Fitting a minibinder to a bacterial nucleotidyltransferase family protein

An exposed tryptophan, a patch of nonpolar strand residues and a scattering of charges posed a mixed chemical problem: a binder had to cover greasy surfaces while leaving nearby polar groups with partners or water. The site belonged to a bacterial nucleotidyltransferase family protein, and the binder was a helical design of 63 residues. All structures and binding outcomes were computational predictions, and none was measured.

Target sequence: MKIDWEHIDIRELAAIVSEKLNENGIDAVLVGGACVSIYTKNKYLSSDLDFVTHAAIREVAAAMSGLGFKRETSRHFIRKDCQFFIEFVAPPAAIGDEPIKNFTKLKTKSGKVVMFTPTDTVKDRLAAYYYWKDPQALEQALMVARDQKVNISVIKRWSAKEGHKEKCKAFLDRLSL

Starting binder: MVFTEEQREKIREALRNLPNPAAQYRAIQEILGGEPLTDEEIEEVQELYREYREELEERFGRR

Predicted structure:
């Protein structure tokens, strides 16, 4: 059956891409806004997918060509009839200087997706709020934390280490409403 | 403008090449002399980031 690229959902696209990469021996981790979209069931809509991989961009390009995606910059891939663009970035999968070692392995009918956990997705969005005063990132962190089980103790400890205890309290106060 | 043109280009590189917000902040802080960024500096960096995202969306995206 042919894939309906024009109407593809971001979760299905992530699975198809992840499965193609894996078939070609490429390990990749989904990070960023697409994780928010998946964990909130599209209450937030990302326009792209971000993957972290150790693979050389030439290997990635060969795999992505098999799905009809063409490289348009050093790391961006597009398909004319798909509304999402796909980016690949170098490791590590990290939040600040802290590399992430544990990931969610999401199983779908179209493949498996290795991605940030809900807790680490919240941390990633909170980092944008903490460092860049990004109010949309705070809203995204709240959406994930309301829709998913997250480890509040981990978030609090990490936030204190980052020097943002006050902004973490603001997030937790909003979450409790 | 808050930054020199040399600083602006180094900041653009950091925004393009560093995917996580905390790493971006630390790299840009170092470019600017190591002090915490002022609100004005944060706003200027956010504008550079919006310009970058707009270029990508015009080039590749459907909106």

Below, mutations and numbered positions belong to the binder, while names such as W132 belong to the target unless marked otherwise. At the start, the binder's second and third helices surrounded W132, the loop after its first helix reached V89, and the far end of its third helix lay against H76 and F85. Each trial was made from the best design so far, the baseline, and compared with it.

Trial 1 changed P to I at position 19, a loop residue resting on V89. The design ranked higher and became the baseline. Isoleucine kept V89 and reached D50, while position 22 gained contact with G96, position 24 met W132 and position 20 left I95. Removing proline's backbone constraint may have let the loop settle more favorably.

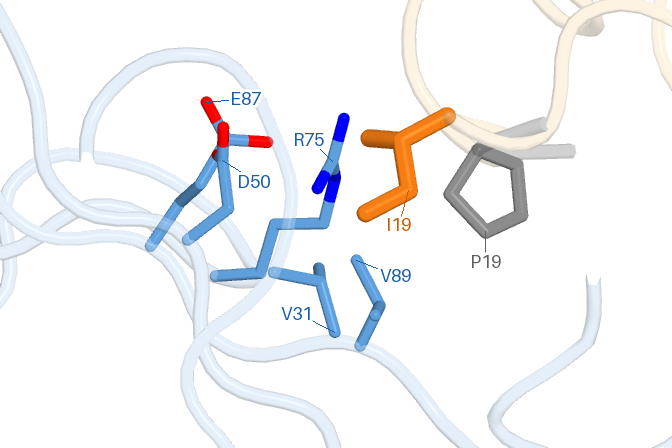
P to I at position 19 near target D50 and V89, with the old side chain gray, the new one orange and target residues blue. Throughout, dashed lines are the polar contacts of just the one model drawn; only those that persist from model to model count as bonds in the text.

Trial 2 changed F to L at position 60, where the ring lay against E72, H76, I78 and F85. The ranking hardly moved, and the baseline stayed. Leucine lost H76 but held the others, suggesting that this end of the third helix did not need an aromatic ring.

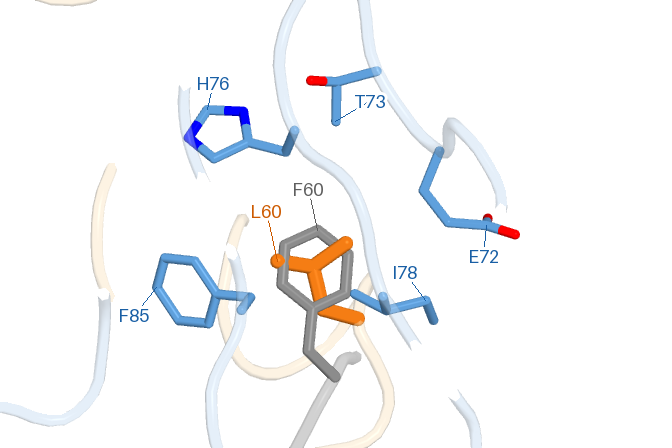
F to L at position 60, with target E72, H76, I78 and F85.

Trial 3 combined Y to M at position 25, which touched Y131 and W132, with R to Y at position 63, which had no lasting target contact. The pair was predicted to bind worse. Methionine touched the same aromatics, and position 63 remained free. A flexible chain may have covered those rings less well than tyrosine, though neither mutation was tested alone.

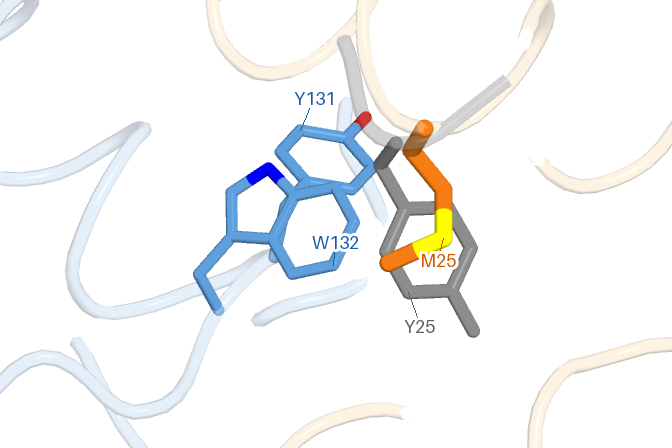
Y to M at position 25, with target Y131 and W132.

Trial 4 changed A to S at position 22, beside G96 and Y131, and V to L at position 45, against W132. The modelled interface deteriorated sharply. Serine added a hydrogen bond to the G96 backbone and leucine still touched W132, but positions 25, 28 and 37 lost that tryptophan as positions 15 and 49 met it. This rearrangement probably outweighed the new bond.

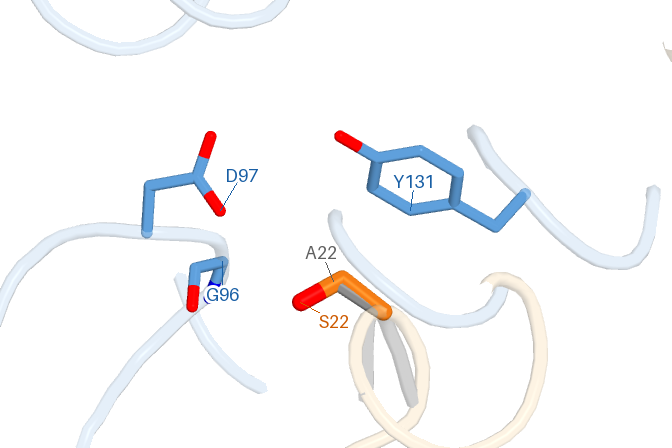
A to S at position 22, with target G96, D97 and Y131.

Trial 5 paired V to L at position 45, next to W132, with L to F at position 56, which leaned on H76 and F85. It ranked far lower. Leucine retained W132 and phenylalanine added T73, while position 60 lost H76. The mutation shared with trial 4 cast suspicion on leucine's shape at position 45, without isolating it.

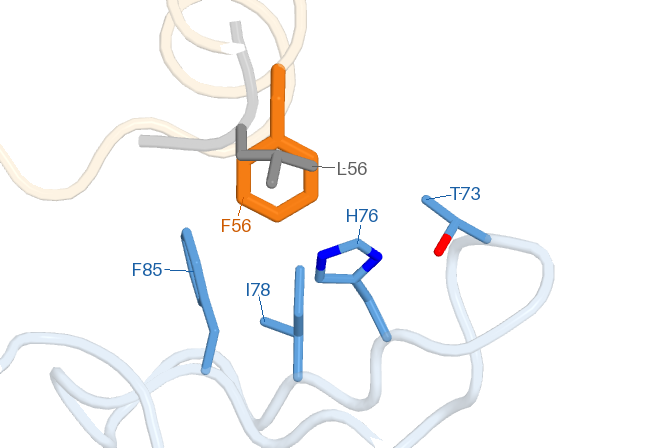
L to F at position 56, with target T73, H76 and F85.

Trial 6 changed Q to R at position 24, against W132, and F to L at position 60, against E72, H76, I78 and F85. Predicted binding was about the same, so neither was kept. Both new residues preserved those contacts. Arginine's methylene groups could plausibly lie along the tryptophan much as glutamine's had.

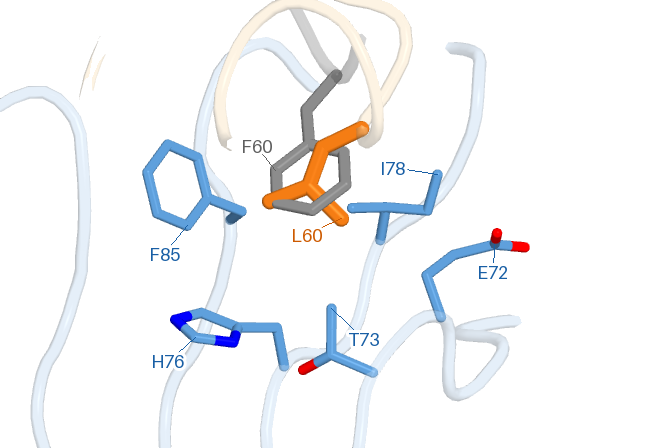
F to L at position 60, with target E72, H76, I78 and F85.

Trial 7 changed Q to H at position 46, which hydrogen bonded to the W132 backbone. The design ranked level with the baseline and was set aside. Histidine preserved the bond and also pressed against W132, an extra contact that apparently added little.

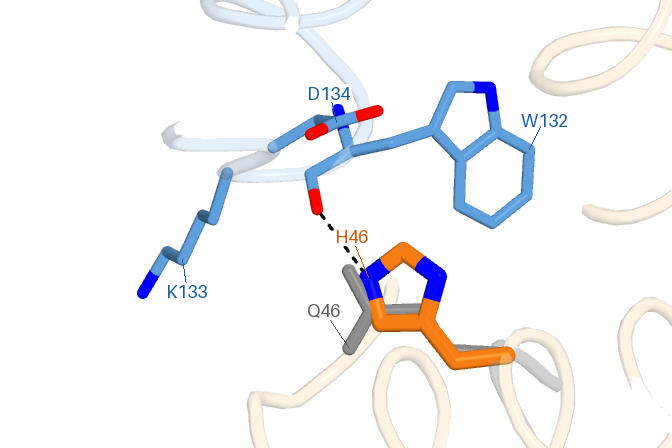
Q to H at position 46, with target W132, K133 and D134.

Trial 8 changed I to Y at position 28, which touched W132, and I to L at position 42, which touched W132 and K133. This design was predicted to bind far worse. Both replacements kept their partners, but position 21 lost its backbone hydrogen bond to W132, and position 37 lost contact with that residue. Added bulk or altered branching may have distorted the pocket around the tryptophan.

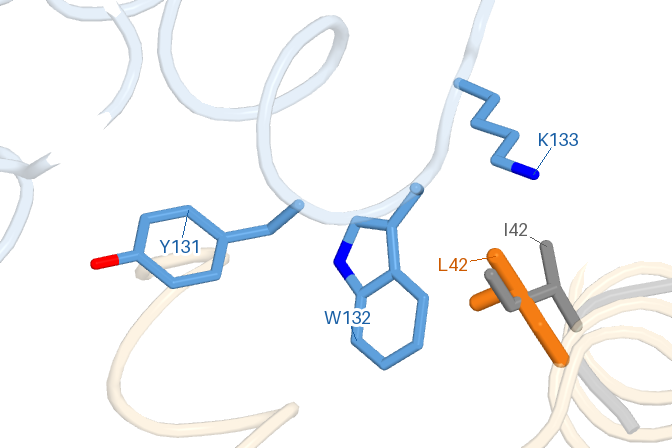
I to L at position 42, with target Y131, W132 and K133.

Trial 9 changed N to F at position 20, which hydrogen bonded to the backbone of A94 and G96, and F to L at position 60, on the patch around I78 and F85. The modelled interface improved, and both mutations entered the baseline. Phenylalanine traded the hydrogen bonds for contact with V31, V52, A93 and F116, while position 60 kept its partners. Since that leucine had been neutral alone, burial of nonpolar surface at position 20 was the likely source of the gain.

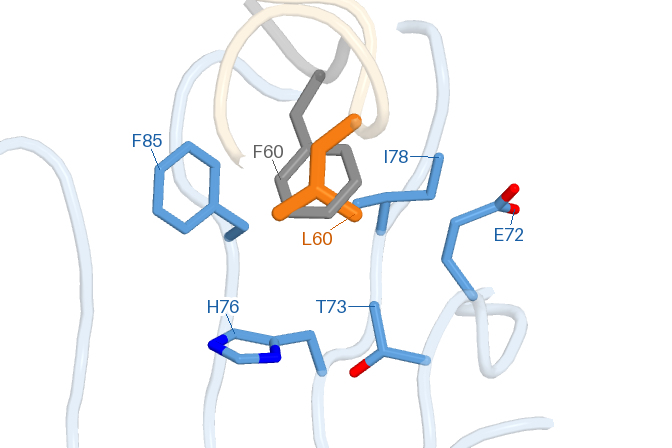
F to L at position 60, with target E72, H76, I78 and F85.

Trial 10 changed R to P at position 16, whose backbone bonded to R75, and R to M at position 59, which bonded to the E72 backbone and touched T73. The result ranked lower. Proline only grazed E87, and methionine scarcely reached E72 and T73. Losing either hydrogen bond could explain the decline, despite a new one from position 24 to W132.

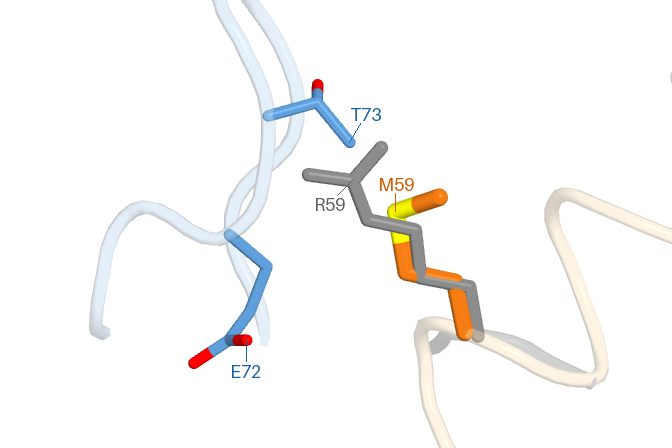
R to M at position 59, with target E72 and T73.

Trial 11 changed R to A at position 16, the backbone partner of R75, and A to G at position 22, beside G96 and Y131. Little changed in the ranking, and the baseline stood. Alanine merely brushed R75 and E87, glycine hardly met Y131, and position 42 lost K133. These contacts seemed dispensable, so the lost R75 bond alone was unlikely to explain trial 10.

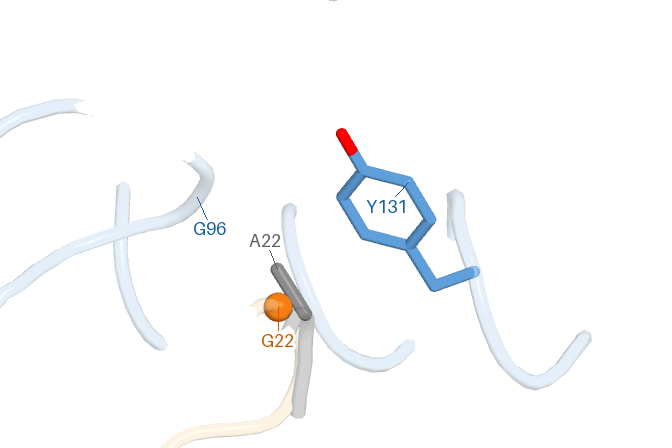
A to G at position 22, with target G96 and Y131.

Trial 12 changed Q to R at position 24, alongside W132, and Q to N at position 46, bonded to the W132 backbone. The design was predicted to bind better, and both mutations were carried forward. The contacts stayed the same and did not explain the gain. Arginine's neutral showing in trial 6 hinted that the shorter amide mattered, but that comparison used an earlier baseline.

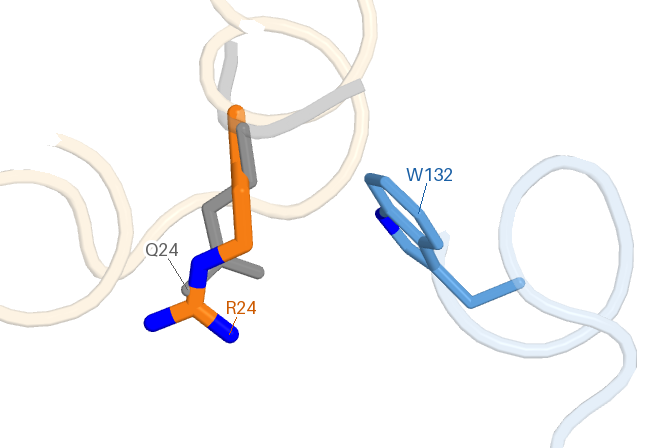
Q to R at position 24, with target W132.

Trial 13 changed R to L at position 16, whose backbone bonded to R75, and E to M at position 57, which only skimmed F85. The modelled interface held steady, and neither was adopted. Leucine retained the backbone bond, and methionine settled against F85. Extra nonpolar contact there apparently offered little.

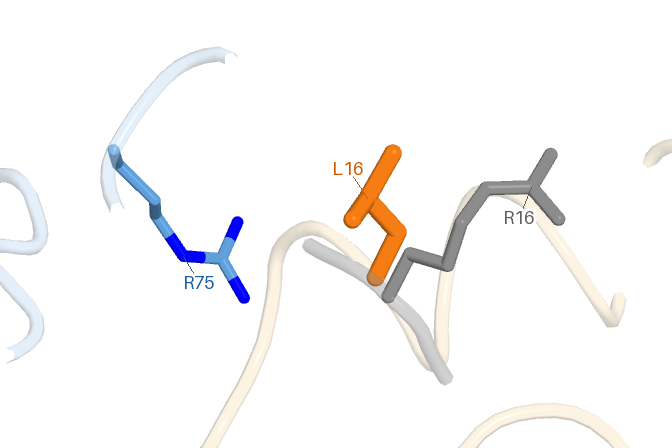
R to L at position 16, with target R75.

Trial 14 changed V to M at position 45, in the pocket around W132. The design ranked lower. Methionine still touched the tryptophan, so the contacts gave no direct explanation. Together with the leucine trials, however, this single mutation suggested that compact, beta-branched valine fitted better than longer side chains.

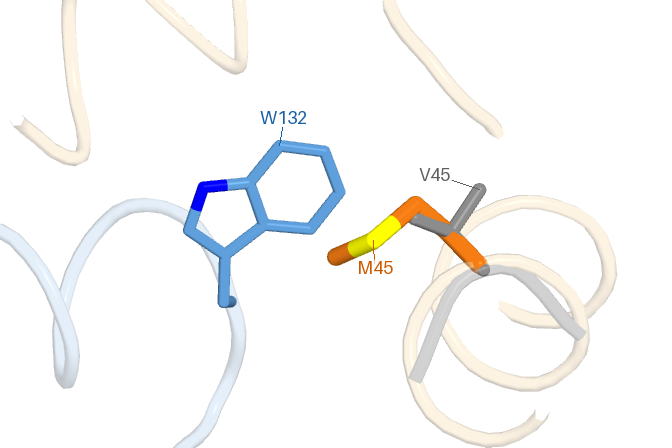
V to M at position 45, with target W132.

Trial 15 changed Y to L at position 25, against Y131 and W132. Predicted binding worsened. Leucine reached both rings and position 57 gained F85, but binder R26 lost its hydrogen bond to Y131. As with methionine in trial 3, an aliphatic side chain seemed a poor substitute for tyrosine's broad, flat surface.

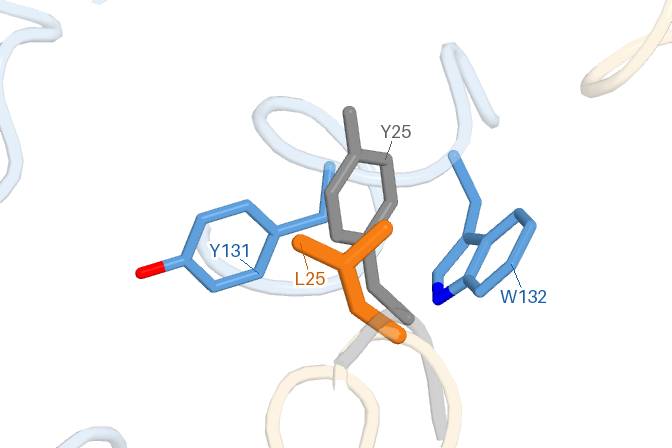
Y to L at position 25, with target Y131 and W132.

Trial 16 changed N to R at position 17, which hydrogen bonded to R75. The ranking was essentially unchanged, leaving the baseline in place. Arginine made only glancing contact with R75, and binder R62 lost its bond to the C82 backbone. Such bonds may have been worth little because water could replace them.

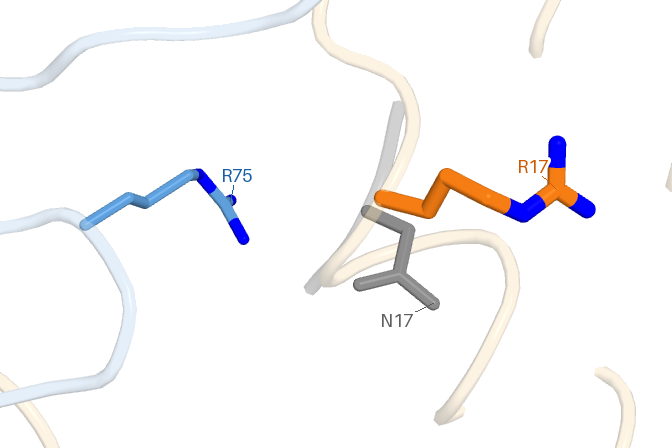
N to R at position 17, with target R75.

Trial 17 changed A to D at position 22, beside G96 and Y131, and E to V at position 57, at the fringe of F85. The design ranked about the same and was not kept. Aspartate bonded to the G96 backbone but sat near the like charge of E162, while valine hardly reached F85. Binder R26 lost its D97 salt bridge and Y131 hydrogen bond, and binder R62 lost its bond to the Q83 backbone. The new bond may have offset some losses, though the contacts did not fully explain the tolerance.

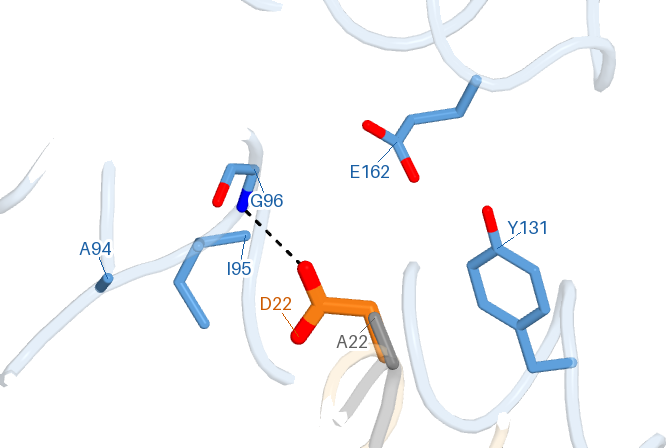
A to D at position 22, with target G96, Y131 and E162.

The best design came from trial 12 and ranked far higher than the start, with a confidently predicted interface. It carried P to I at position 19, N to F at position 20, Q to R at position 24, Q to N at position 46 and F to L at position 60.

Final binder: MVFTEEQREKIREALRNLIFPAARYRAIQEILGGEPLTDEEIEEVNELYREYREELEERLGRR

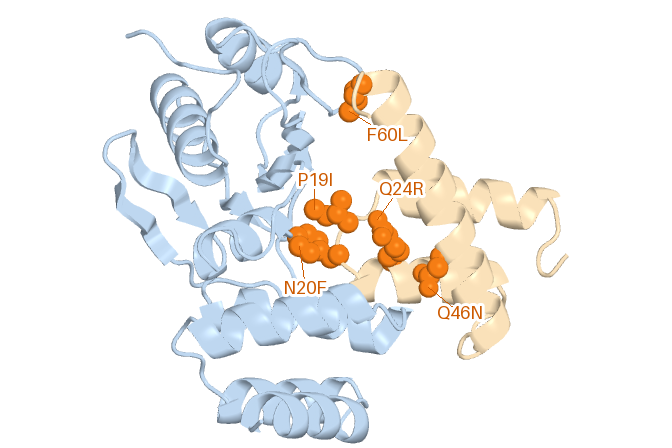
The final complex, with the target pale blue, the binder pale orange and side chains that differ from the start as orange spheres.

The predictions favored a closely fitted pocket around target W132, built from binder P21, Y25, I28, L37, I42 and V45, with binder R24 and N46 preferred as a pair. They also favored nonpolar loop residues, with binder I19 on target V89 and binder F20 among target V31, V52, A93 and F116. Binder R26, D39 and R53 supplied complementary charges, though they were never mutated. Position 60 accepted leucine or phenylalanine, and positions 16, 17, 22 and 57 tolerated some variety. The changes to avoid, by these predictions, were aliphatic replacements at position 25 and longer side chains at position 45. Tyrosine at position 28 with leucine at 42, and proline at position 16 with methionine at 59, were disfavored as pairs.